A phenylalanine on a helix of thymidylate kinase, the target here, offered a hydrophobic foothold in a site otherwise rich in charged side chains.

Target sequence: MCVWNEGRKGGGVFIVIEGLDGAGKSTQADMLVERLKKSSFDAVKLKEPTNGRWGTEIRRIAEEGREHLSPDEEAELFIKDREEDSRLNIIPALSAGKIVVMDRYINSNAAYQGALGLEPEMIFKKNAGFPQPDAVFFLELTPEEGLRRVNQRGAANAGFEKIDYLKKVHDIFNGDAGGFKKMIRIDALKPPEKIAEIVWQNVAPLLKK

Starting minibinder, 66 residues: NAALRAEVLRRLDNRAEALISMLFPGDDDPRERRRVEREYRRIRRRFARRVARMTPAELRALLRRQ

Predicted complex (target, then binder):
């Protein structure tokens, strides 16, 4: 069993950063890890999907098409990836007393796969046995601004009609499912340094020295 | 038929966006993201040509599978 939520034995702290593409999640994760290390905490940055076996399979399916998998079958790949990540990376780090900063976690699955028609509460239920974060930050950005930022980097393909889908994802992140209500929401239009300070203000009380 | 074909392609695009967005959290591997997006566009073009040749019954069968 890979379940670990209440009573973390090693004293680690588990922080998650969520948001749409272009919101600055990786930047904020990097800034937080750097600040933790400068404050003499043992911090690691993780991301999901991982680069492990199941994350590699997810990449292969994205490249080769997935007309043969149901949405439920695709969602199971993320669960398998999370099981492996929890067992090999998250739980050992938390048990060793580390501060884990995760770039994208369960809430992304609930929002993105919810927008494909799966029920967000069922996704949260299926993931209830995995490590639960001490804090989840949501970098709030409109789908339009997120797409604009991604397009400025030259990464986006405007021919996908992404905006309607991303609006659904955004609406679900703002919905009433329990996991979304617990997020600490931060305006991603703020300068990165101000976002980082808000994150720190919420993380610092969770730390023990 | 045009409406059915458009809906089939829209659903494929939405599922691709979900996978690519979760694979690439947006900030830290733009070359790999672009590579995956290029491969998807190639596959999507091929699939669109197949869809263009499908009967309404075949299109409805695809939509039922989601």

Every structure and outcome below came from computed predictions of the interface, not from measurement.

At the start, L19 and M22 on the binder's first helix lay against that phenylalanine, target F78. The binder's second helix ran past target E63, E64 and E67.

## Variant 1

L23→I + E32→D + R33→H + Q66→R was predicted to bind far worse than the starting design. Binder L23 had rested against target P49, I58 and R59, and binder R33 had formed a salt bridge with target D21. Disturbing either could have been costly, but the variant could not be placed reliably, and no single replacement could be blamed.

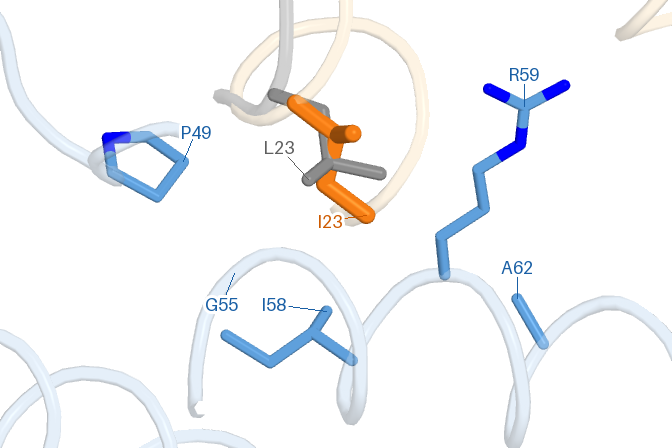
Binder L23→I, with the old side chain gray, the new one orange, and target residues including P49, I58 and R59 blue. Here and below, any dashes link polar atoms that lie close in one sampled model; the text follows the consensus of the predictions, so the two can differ.

## Variant 2

Y40→V, in the second helix, left predicted affinity about the same. Valine still reached target F160, suggesting that this contact did not require an aromatic ring.

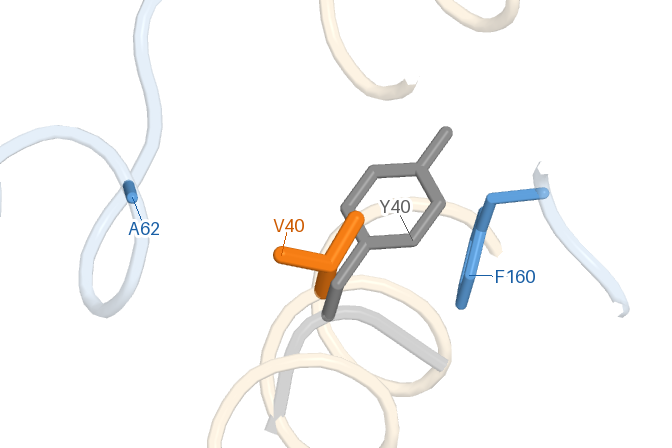
Binder Y40→V beside target A62 and F160.

## Variant 3

With R35→H, expected affinity hardly moved. Arginine's salt bridge from the second helix to target E63 became a glancing contact with the shorter, mostly neutral histidine, so that bridge appeared dispensable.

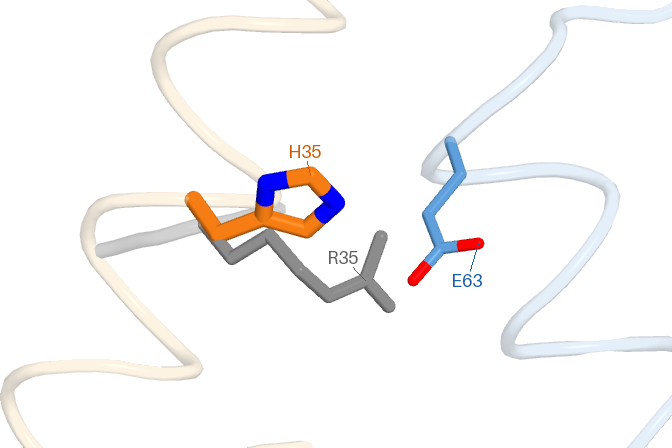
Binder R35→H beside target E63.

## Variant 4

P25→G was expected to enhance affinity and gave the best design so far. The loop proline had contacted target D103 and hydrogen-bonded through its backbone to target K25, whereas glycine only grazed target D21.

On the first helix, binder L19 gained target E74, binder M22 gained target S108, and binder S21 traded a hydrogen bond to target D21 for a backbone one to R104. Glycine's flexibility may have let the helix settle more favorably.

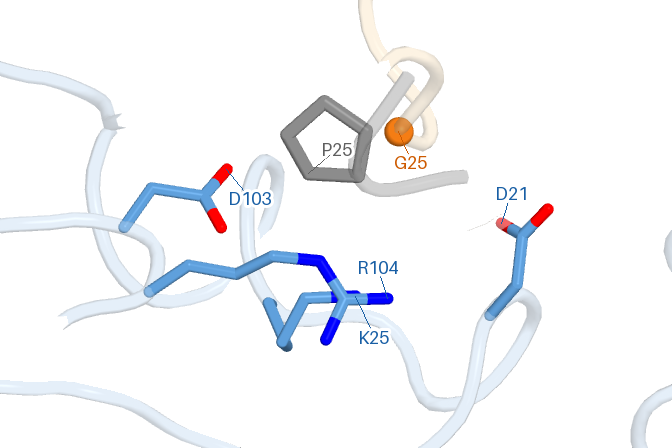
Binder P25→G near target D21, K25, D103 and R104.

## Variant 5

Added to the G25 design, E32→K made little difference to predicted binding. This second-helix glutamate had paired with target R59 while lying near the like charge of target E63. Lysine held no steady contact, so losing an attraction and a repulsion may have balanced out.

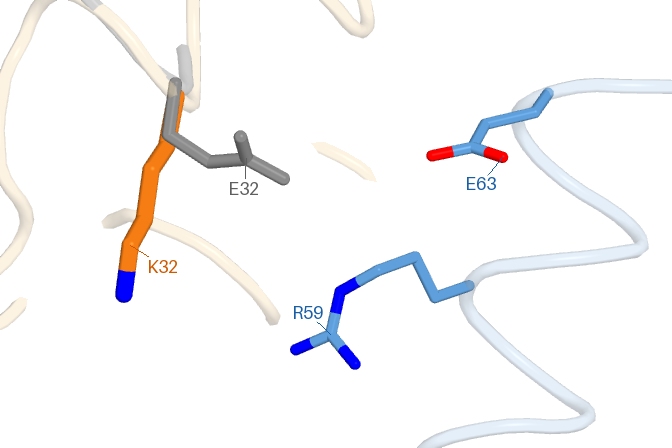
Binder E32→K with target R59 and E63.

## Variant 6

R50→E was predicted to bind about as well as the best design so far. The charge reversal removed a second-helix salt bridge to target E67, which apparently contributed little, as is common for ion pairs exposed to water.

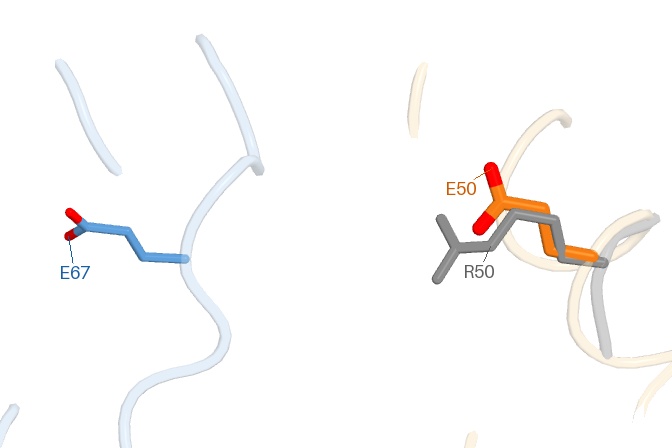
Binder R50→E beside target E67.

## Variant 7

L19→V + R31→E + Y40→Q was predicted to bind better, and all three replacements were carried forward. Binder V19 kept target F78 but lost leucine's contacts with target I61, A62 and E74. Binder position 31 had no steady partner before or after.

Binder Y40 had no stable contact in the G25 design, while Q40 met target A62 and hydrogen-bonded to target R66. That was a plausible source of the gain, although glutamine was never tested alone.

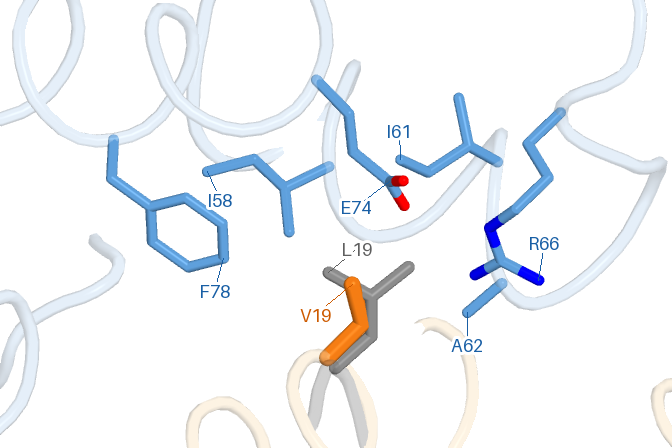
Binder L19→V among target I61, A62, E74 and F78.

## Variant 8

Predicted affinity was essentially unchanged by S21→D + R34→K, and the pair was not kept. The binder's new aspartate hydrogen-bonded to target Y112 but sat near the negative charge of target D21. Binder K34 reached target G154 and A155, where arginine had only brushed target R153. The repulsion may have offset the added contacts.

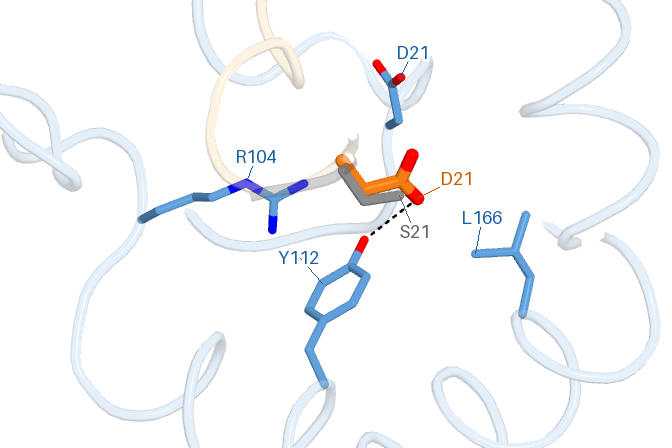
Binder S21→D near target D21, R104 and Y112.

## Variant 9

M22→A was expected neither to enhance nor to reduce affinity appreciably, so methionine stayed. Alanine lost target S108 and Y112, retained F78 and picked up P49. The contacts did not readily explain why so large a truncation was tolerated.

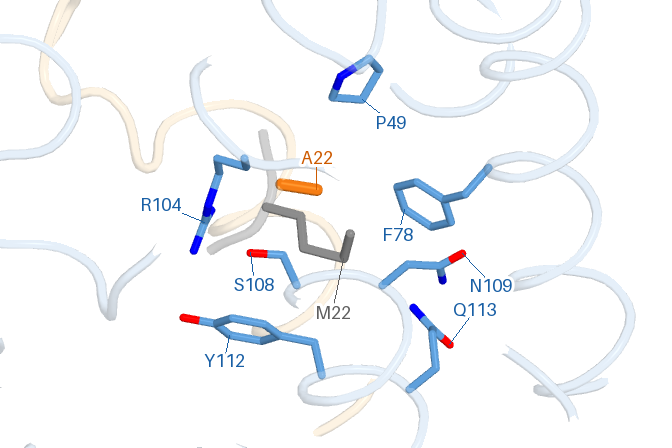
Binder M22→A among target P49, F78, S108 and Y112.

## Variant 10

E39→W + F47→Q was expected to reduce affinity sharply. On the second helix, W39 gained target R59 and a hydrogen bond to target E63, but binder R35 lost its bridge to E63. Binder Q47 only skimmed target E67, against which phenylalanine had rested.

Since variant 3 had tolerated losing that bridge, tryptophan's bulk or the missing phenylalanine seemed likelier causes.

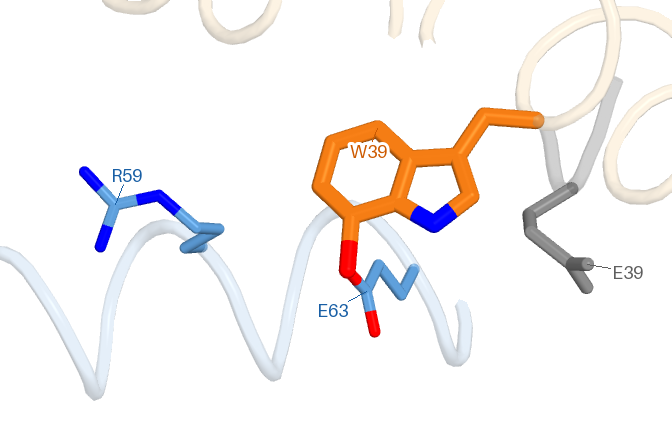
Binder E39→W beside target R59 and E63.

## Variant 11

A large drop in predicted affinity followed E17→D + A18→I + P30→S + R65→K. The shorter binder D17 lost a salt bridge to target K162, and binder S30 lost proline's contact with target R153. Binder I18 reached beyond target Y165 to Y112, A115 and L116, while third-helix K65 hydrogen-bonded to the backbone of target H68.

These added contacts did not rescue the variant. Isoleucine may have crowded a space suited to alanine, but its effect was not isolated.

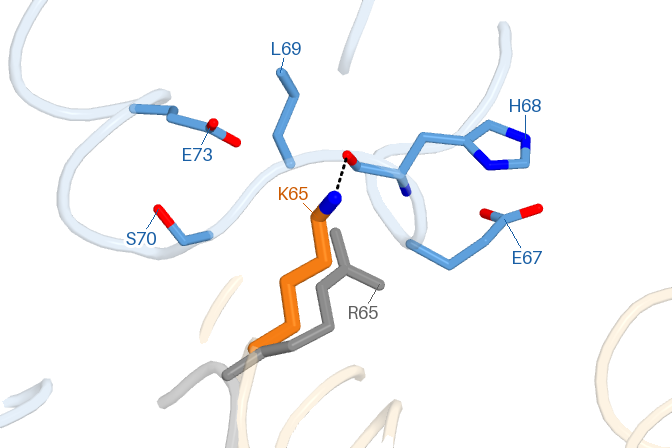
Binder R65→K near target H68, L69 and S70.

## Variant 12

V19→Y + V36→Y + F47→R + R65→F was predicted to bind much worse. No dependable arrangement of the complex emerged, leaving the new contacts unknown. Binder V19 had faced target F78, and binder V36 target A62 and E63, so tyrosine may have been too large in either place.

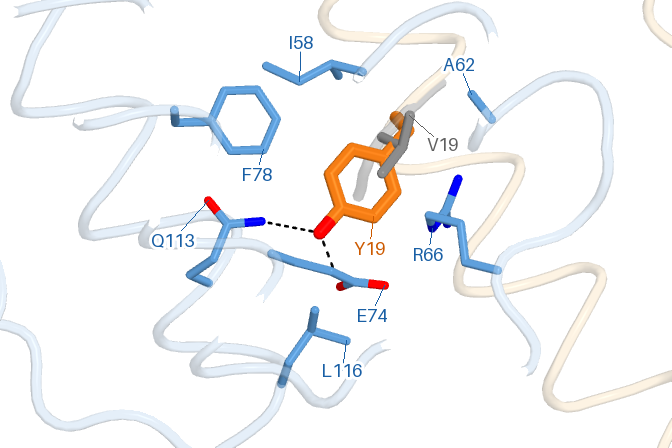
Binder V19→Y among target A62, E74 and F78.

## Variant 13

With D27→M + R46→Y, expected affinity fell steeply. In the binder loop, methionine touched target R153 in place of aspartate's partner, target S26. Binder Y46 lost arginine's faint contact with target E64, and binder L12 and R15 both parted from target R66. The loop may have preferred a polar residue, though the contacts did not clearly account for so large a loss.

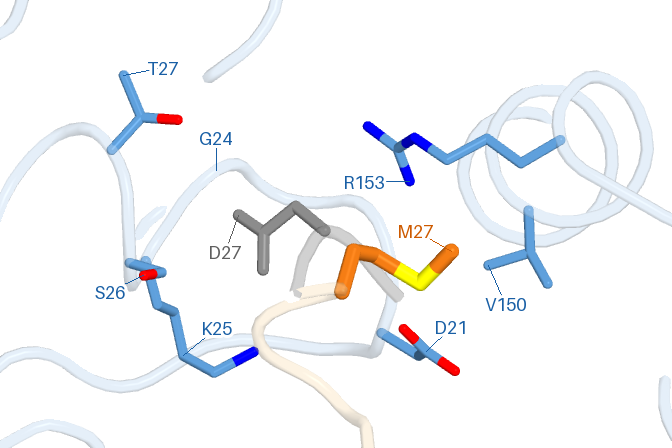
Binder D27→M near target S26 and R153.

## Variant 14

E32→K + R33→Q was expected to reduce affinity greatly, and its position on the target was uncertain. Binder R33 had bridged to target D21 and lain against target V150. Because E32→K alone had been neutral in an earlier design, suspicion fell on losing this arginine, which variant 1 had also replaced.

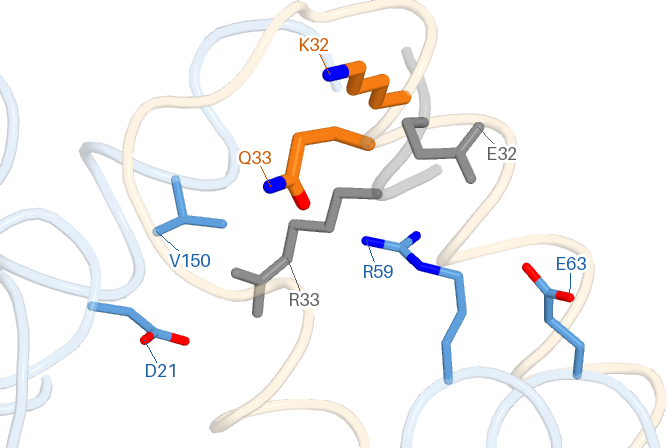
Binder E32→K + R33→Q, laid onto the earlier design's pose, with target D21, R59, E63 and V150.

## Variant 15

V19→L + E39→K was predicted to bind better and succeeded variant 7 as the best design so far. The restored leucine regained target I61 and A62 alongside F78. Binder K39 formed a salt bridge with target E63, where two acids had previously met. Fuller hydrophobic contact and complementary charge could each have helped, and the gain came even as binder Q40 lost its hydrogen bond to target R66.

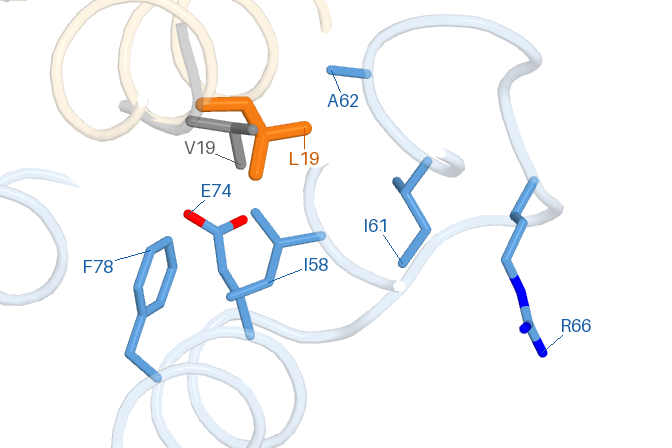
Binder V19→L among target I61, A62 and F78.

## Variant 16

E17→L + F24→Y + D28→E + Q66→M was expected to enhance affinity and was kept. Binder L17 retained target K162 and Y165, added L166, and removed a negative charge near target D21. In the loop, the longer E28 exchanged a salt bridge with target K47 for one with K45 and hydrogen-bonded to target S26, although it approached the acidic target D30.

Binder Y24 and M66 made only marginal contacts, making positions 17 and 28 the likelier, but unproven, contributors.

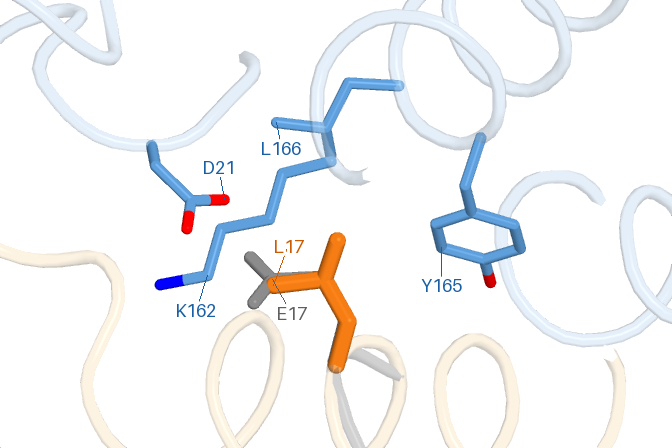
Binder E17→L with target D21, K162, Y165 and L166.

## The resulting design

Variant 16 was the best overall and was predicted to bind far better than the start. It carried E17→L + F24→Y + P25→G + D28→E + R31→E + E39→K + Y40→Q + Q66→M.

Final sequence: NAALRAEVLRRLDNRALALISMLYGGDEDPEERRRVERKQRRIRRRFARRVARMTPAELRALLRRM

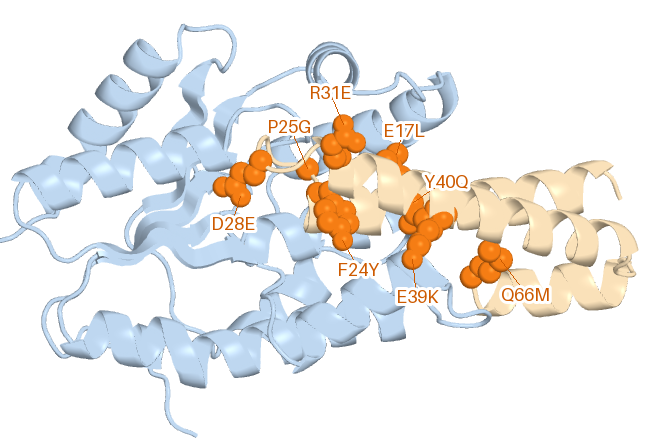
The final complex, with the target pale blue, the binder pale orange, and side chains that differ from the start as orange spheres.

The predictions favored a first helix with moderately sized hydrophobic side chains: binder L17 against target Y165 and L166, binder L19 against target F78, and binder L23 against target P49 and I58. Glycine at binder position 25 was the only improvement shown on its own. The favored designs also matched charges, pairing binder R33 with target D21, binder K39 with target E63 and binder E28 with target K45. Binder R15 bridged to target E74 but was never varied.

Binder positions 22, 32, 35, 40 and 50 tolerated the single replacements tried. The predictions argued against removing binder R33, introducing bulky residues at 18 or aromatic ones at 19, 36 or 39, and giving up D27 or F47, although each of these cautions rested on variants with several replacements.